Mutating a minibinder against ubiquitinyl hydrolase 1

The target was ubiquitinyl hydrolase 1 from Teleostei.

Target sequence: MDESGLVSLKEATSAQVLEEPEATKCQDICHQFGFIRRVKGDGNCFYRAFCFRLVETLVHNESAMKRIKDKLLRSHEELLKAGFDENEFKDLLSTFLRVLDQLEADDREETLLGFFNDQATSDSMVKYLRLLTSAHLQNHADFFQHFVEAPSLKAYCTQEVEAMAMECDHVEILALSETLDISVCIISMDGSNSHPVYHTIPEGSQPSLYLLYKTSHYDILYKCREH

Starting minibinder: QERKEREKKREQKLERLMQRAEAVFEALRERLERIRESADDDDDDGDGDEDIEALAELLARFARFAPQLQALFLRFPRDV

Folding the sequences together gives this model.
């Protein structure tokens, strides 16, 4: 895909590609991660990076694919419980499941990239993840209301979570990981430390996804092969 | 100058959130202790046991979640 794309091809990690002047940080990243995949910085990048990498991991893992499809099907009831009208989300859910079905039949990288670089399809999947995150927060308001600053949790969810192009906050990252039961490791190149900072969600879990955080932006990292 | 002001606002927001979470945690812990003291009476309907387990789980969730949120807030700034 070219410069106008939403999700790039893989690129080998290097100081130039990472655009990081601190040599020690670059060396640490390049040692552990052989490739990076860039995601467009349009305010949706966390959700798109998470979604792309999640779906990518499912394509060759039949049991994980079944588990995620089951979660998406059950999420219909969670969205209704949170007060969403079925007409708000049924087409989004249908699109998400259709993409998964088509990738089971055609697992080529070009097909995956084609879906995520088609604006309408890619945004539809991002929007569905935003709705799942919102529903999880609202269905667990007795807990999550204490971690947001807003007139109400519903107002926060409407304005900051459900709205496209709104950057995710830390509560959304934790909520999305919980609702899909997906472990994510975020690697930060920001800050004054000479080394990148790693944080795995949930703590102590084995990450399925690795995301690079730099300058309020998320890209996808791929671990080097291990024996 | 503006970078310092944004950092100060982030630190103030984190402080408010952590203070609120701590207050909720302490209130739930005190409620759990009161329920446990009442359960020493011979009220055998079982409602107290379910409340204790639900409350203990909520306390455990707060204890796990708050440090994770704090770490993310400190390491991955959002308002840039």
């Amino acid at each position: 895909m070219d410069e106008s794309g939403l999700v790039s091809l893989k690129e080998a990690t290097s100081a130039q590609v990472l655009e990081e002047p601190e040599a020690t940080k670059c060396q640490d990243i390049c040692h552990q991660f052989g490739f990076i995949r860039r995601v467009k910085g349009d305010g949706n990048c966390f959700y798109r990076a998470f979604c792309f990498r999640l779906v990518e991991t499912l394509v060759h893992n039949e049991s994980a694919m079944k588990r995620i499809k089951d979660k998406l099907l059950r999420s219909h009831e969670e969205l209704l419980k949170a007060g969403f009208d079925e007409n708000e989300f049924k087409d989004l859910l249908s699109t998400f499941l259709r993409v998964l079905d088509q990738l089971e039949a055609d697992d080529r990288e070009e097909t995956l990239l084609g879906f995520f670089n088609d604006q309408a399809t890619s945004d539809s999947m991002v929007k569905y993840l935003r709705l799942l995150t919102s529903a999880h927060l609202q269905n667990h308001a007795d807990f999550f209301q204490h971690f947001v600053e807003a007139p109400s949790l519903k107002a926060y969810c409407t304005q900051e979570v459900e709205a496209m192009a709104m950057e995710c906050d830390h509560v959304e990252i934790l909520a999305l990981s919980e609702t899909l039961d997906i472990s994510v490791c975020i690697i930060s190149m920001d800050g004054s430390n000479s080394h990148p900072v790693y944080h795995t969600i949930p703590e102590g879990s084995q990450p399925s996804l690795y995301l690079l955080y730099k300058t309020s932006h998320y890209d996808i990292l791929y671990k080097c092969r291990e024996h | 100058q503006e970078r310092k002001e944004r950092e100060k606002k982030r630190e103030q927001k984190l402080e408010r959130l952590m203070q609120r979470a701590e207050a909720v945690f302490e209130a739930l812990r005190e409620r759990l202790e009161r329920i446990r003291e009442s359960a020493d009476d011979d009220d055998d309907d079982g409602d107290g046991d379910e409340d204790i387990e639900a409350l203990a789980e909520l306390l455990a969730r707060f204890a796990r979640f708050a440090p994770q949120l704090q770490a993310l807030f400190l390491r991955f700034p959002r308002d840039v």

All structures and binding effects described here were predicted by computation, not measured.

Given D79→S, in the binder's C-terminal loop, the model expected essentially unaltered binding. Neither aspartate nor serine made steady contact with the target, so the starting design remained the incumbent, the best design so far.

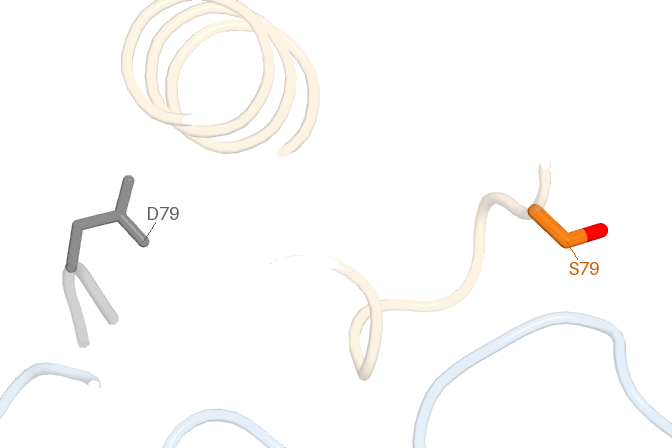
D79→S, old binder overlaid on the new pose, with the old side chain gray and the new orange; target residues, blue in close-ups, are too distant to appear. Dashes in these pictures mark polar contacts in a single prediction; the text goes by what most predictions agree on, which may be fewer bonds.

Given L72→A in helix 2 and R78→F in the terminal loop, the next mutant was expected to fall short of the incumbent in binding. L72 had packed against target H170, H199 and I201, while R78 had formed a salt bridge with target D169. The mutant could not be placed reliably on the target. Losing either the bulk or the charge could have been responsible, and neither mutation was kept.

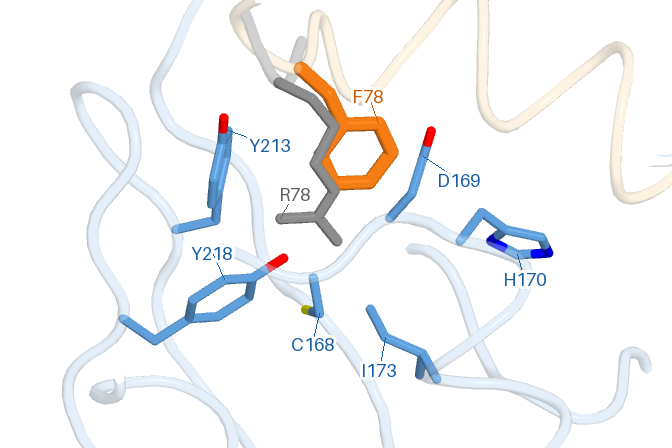
R78→F, with target C168, D169, H170, I173, Y213 and Y218.

One would expect the mutant with R61→K and L72→F, both in helix 2, to bind more tightly than the incumbent. Lysine preserved arginine's packing on target F143 and its salt bridge to E178. Phenylalanine still met target H170 and H199, but exchanged I201 for I173 and lost a backbone hydrogen bond to H170. Binder R10 also replaced K13 as a partner of target D169. An aromatic ring may suit the two histidines, although neither mutation was tested alone. Both were carried forward.

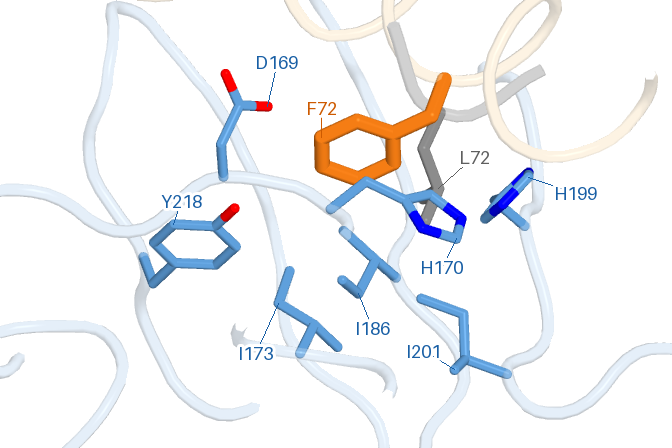
L72→F, with target D169, H170, I173, H199 and I201 among the residues drawn.

Relative to this new incumbent, Q68→M in helix 2 made the predicted interaction weaker. Glutamine had rested against target H199 and E203, whereas methionine lay against I201, and the bridge from binder R10 to target D169 disappeared. A polar amide probably suits those neighbors better than a hydrophobic chain. Q68 stayed.

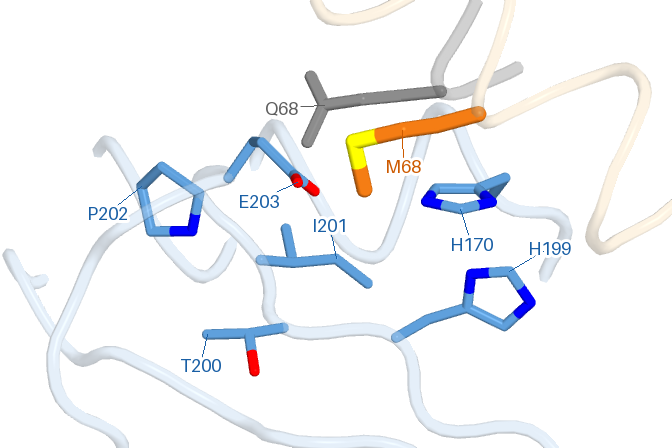
Q68→M, with target H170, H199, I201 and E203 among its neighbors.

With L17→A in helix 1 and D79→A in the loop, modeled binding went down sharply. Leucine had reached target F147 and E149, but alanine reached only F147. Position 79 lost its faint contact with target E167 and S216. Nearby, binder P77 lost its backbone hydrogen bond to target Y213, and binder R78 its links to target E160 and E167. With both regions disturbed, blame could not be assigned, and the pair was dropped.

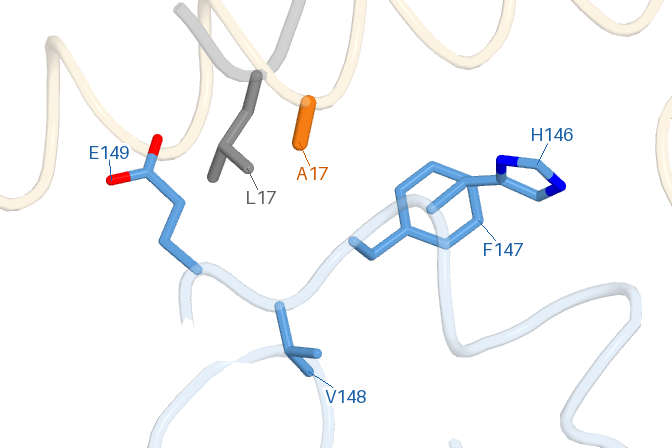
L17→A, with target H146, F147, V148 and E149.

Modeled next was R20→L in helix 1, which appeared to impair binding severely. Arginine had packed against target H146 and hydrogen-bonded to the backbone of V148. Leucine's side chain cannot donate a hydrogen bond, which may explain why no dependable binding pose emerged. R20 was retained.

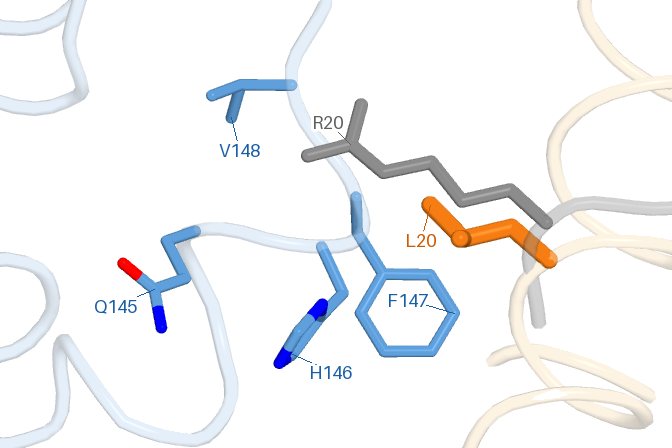
R20→L, with target Q145, H146, F147 and V148.

Given D79→S again, now alongside K61 and F72, the model expected improved binding. Aspartate had grazed target E167 and S216, and serine grazed only S216. Removing a negative charge near a glutamate may have helped, though such faint contacts explain little. The mutation was carried forward, a reminder that the same change can fare differently in a different background.

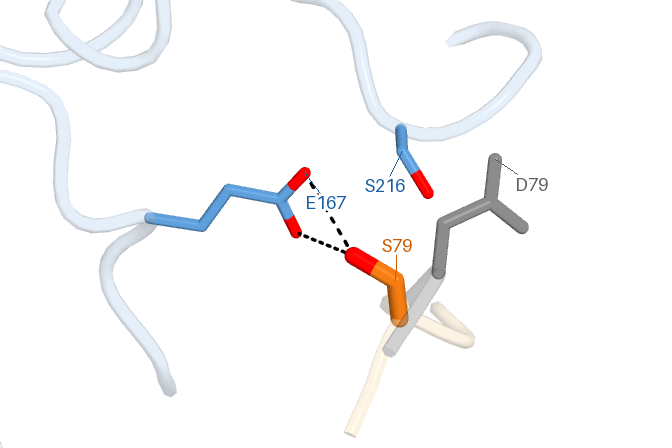
D79→S, with target E167 and S216.

Given F65→L in helix 2, the mutant was expected to bind far less well than the incumbent. The ring had spanned target F143, F147, H170, V171 and L174, while leucine reached only F143 and L174. Binder K61 also lost its salt bridge to target E178. Hydrophobicity alone was evidently insufficient, and this broad patch seemed to need the ring's size and shape. F65 stayed.

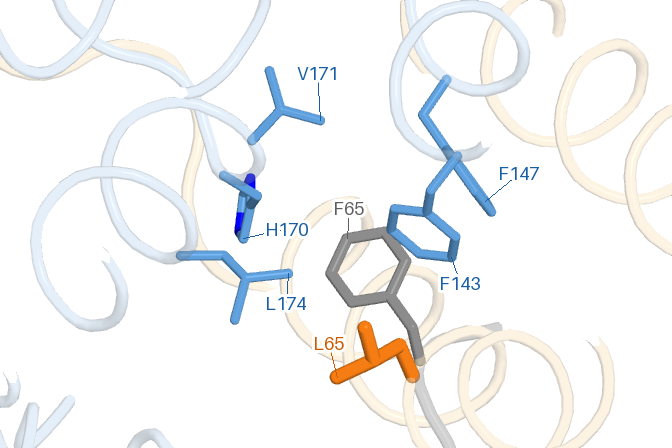
F65→L, with target F143, F147, H170, V171 and L174.

One would expect the R20→K mutant to bind much more weakly than the incumbent. Lysine still lay against target H146 but lost arginine's hydrogen bonds to the backbone of H146 and V148. Binder R10 also parted from target D169. Since the positive charge was preserved, what mattered was probably arginine's longer reach and its guanidinium group, which can donate several hydrogen bonds at once. The mutation was discarded.

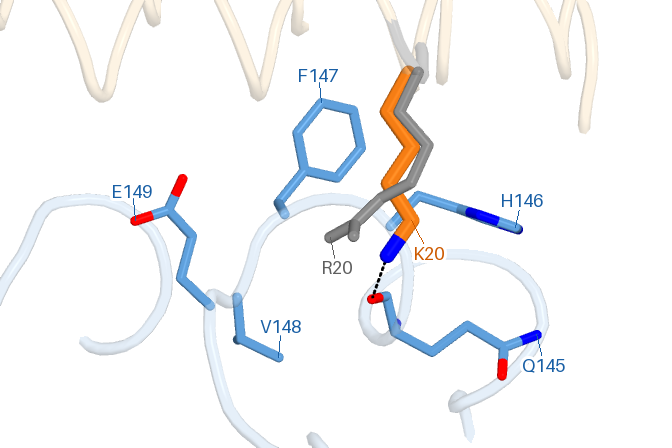
R20→K, with target Q145, H146, F147, V148 and E149.

Relative to the incumbent, A21→K in helix 1 made the predicted interaction far weaker. Alanine's methyl group had sat against target F147, and with lysine the binder had no convincing pose. A long, charged side chain probably could not be accommodated against that ring, so A21 remained.

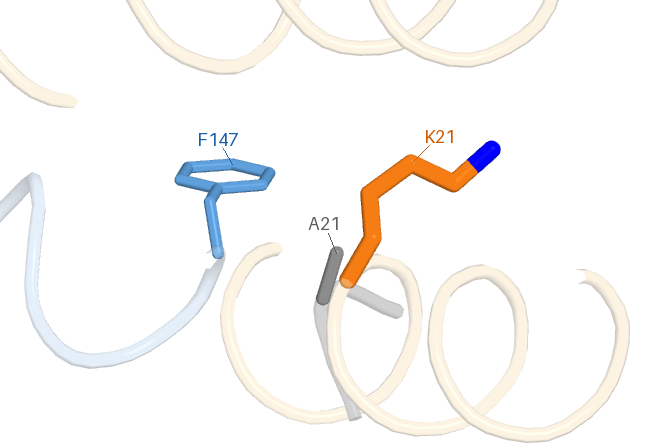
A21→K, with target F147.

With R75→N, at the end of helix 2, predicted binding went up. Both residues packed against target V197 and hydrogen-bonded to S188 through their backbone, so the contacts did not explain the gain. Arginine's length and charge were apparently dispensable here, and this mutant became the incumbent.

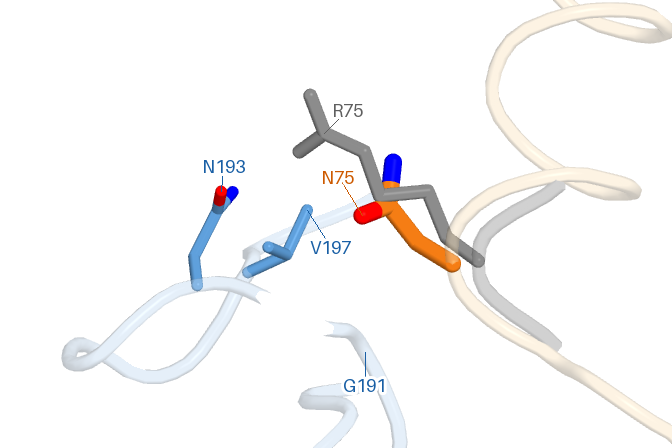
R75→N, with target G191, N193 and V197.

The next model combined D45→S, in the loop between the helices, with L69→I in helix 2, and the pair appeared to impair binding greatly. Position 45 had no steady target contact in either form. Leucine had touched target F147 and H170, but isoleucine touched only F147, and new contacts from binder F72, R78 and S79 did not compensate. Isoleucine branches closer to the backbone and may have fitted poorly, though its effect was not isolated. Neither mutation was kept.

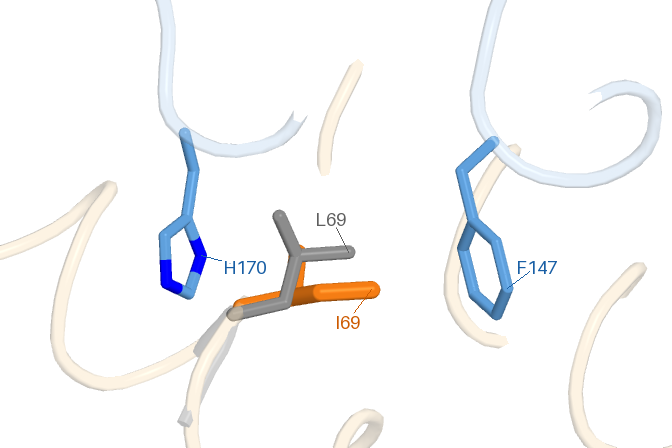
L69→I, with target F147 and H170.

Given R10→K in helix 1, the model expected greatly diminished binding. Arginine had formed a salt bridge with target D169, whereas the shorter lysine found no steady partner. Binder L58 also lost contact with target D142, and binder P77 with target D190 and S216. Arginine's reach may have helped hold the whole binder in register, and it was retained.

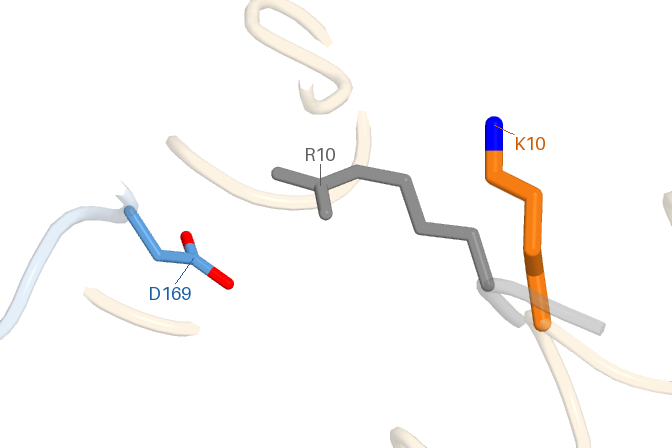
R10→K, with target D169.

Given A21→L, the mutant was expected to fall short of the incumbent in binding. Leucine kept alanine's contact with target F147 and added H146, but more contact did not mean a better fit. Taken with the lysine result, this suggested a space with room for little more than a methyl group. A21 stayed.

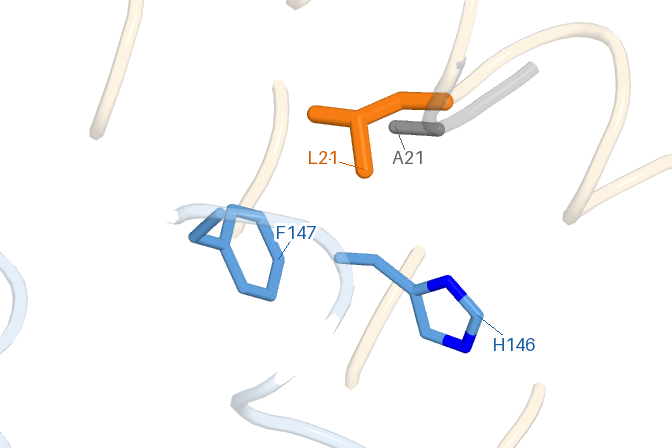
A21→L, with target H146 and F147.

One would expect the E7→K mutant to bind about as tightly as the incumbent. This position, early in helix 1, had no steady contact with the target before or after, which probably explains why reversing its charge mattered so little. The incumbent was unchanged.

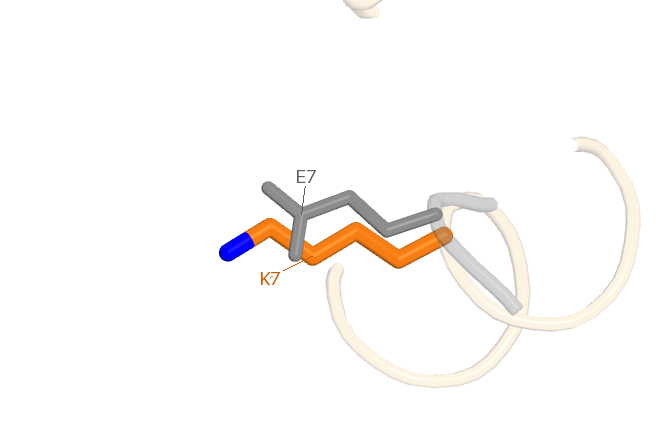
E7→K, with no target residue close enough to be drawn.

Relative to the incumbent, R20→K together with Q68→G made the predicted interaction weaker. Lysine again touched target H146 without arginine's hydrogen bonds to the backbone of H146 and V148. Glycine only brushed target H199 and E203, where glutamine had packed, and binder L69 lost target H170. Glycine also tends to destabilize helices. The result agreed with the earlier R20→K mutant, but the share due to Q68→G was unknown. Both were dropped.

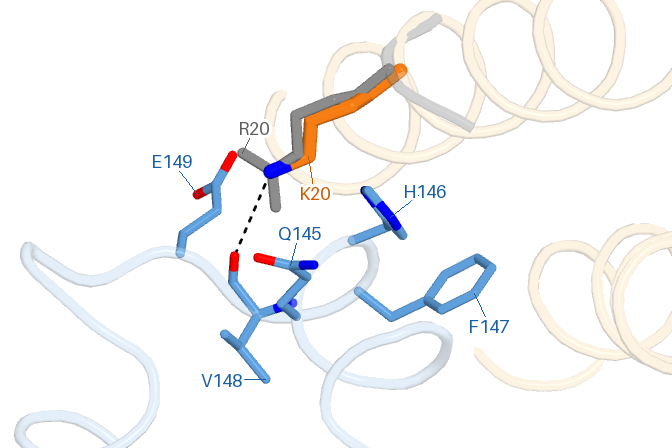
R20→K, with target Q145, H146, F147, V148 and E149.

The best design overall carried R61→K, L72→F, R75→N and D79→S. It was predicted to bind far better than the starting design, with a confidently modeled interface.

Final minibinder: QERKEREKKREQKLERLMQRAEAVFEALRERLERIRESADDDDDDGDGDEDIEALAELLAKFARFAPQLQAFFLNFPRSV

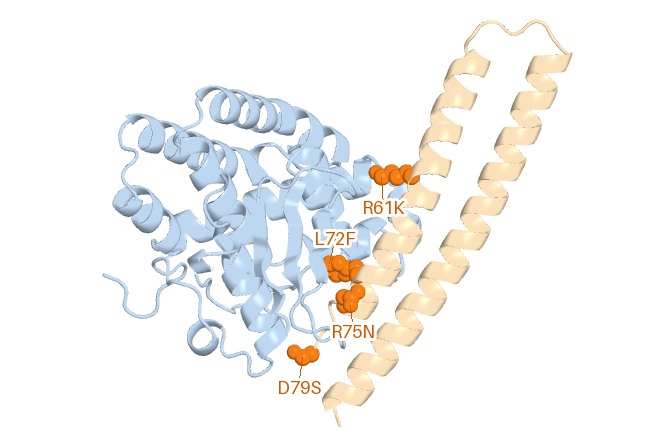
The whole final complex, with the target pale blue, the binder pale orange and side chains that differ from the start as orange spheres.

For this target, the predictions favor a hydrophobic face over its F143, F147, H170, V171 and L174. Binder F65 provides the central aromatic ring, flanked by L17, L58, F62 and L69, with a small alanine at 21. Binder F72, introduced together with K61, covers target H170, I173 and H199, and binder F76 extends the packing to target I186 and Y213.

Around that face, the predictions favor arginine at binder position 10 for target D169, and at 20 for the backbone of target H146 and V148. Binder K61 and R78 supply further positive charge for the target's acidic residues. Neutral polar side chains suit binder positions 68, 75 and 79, with S79 hydrogen-bonding to target S216 in the final model. The changes to avoid, by these predictions, are lysine at 10 or 20, a larger residue at 21, a smaller one at 65, and a hydrophobic replacement at 20 or 68.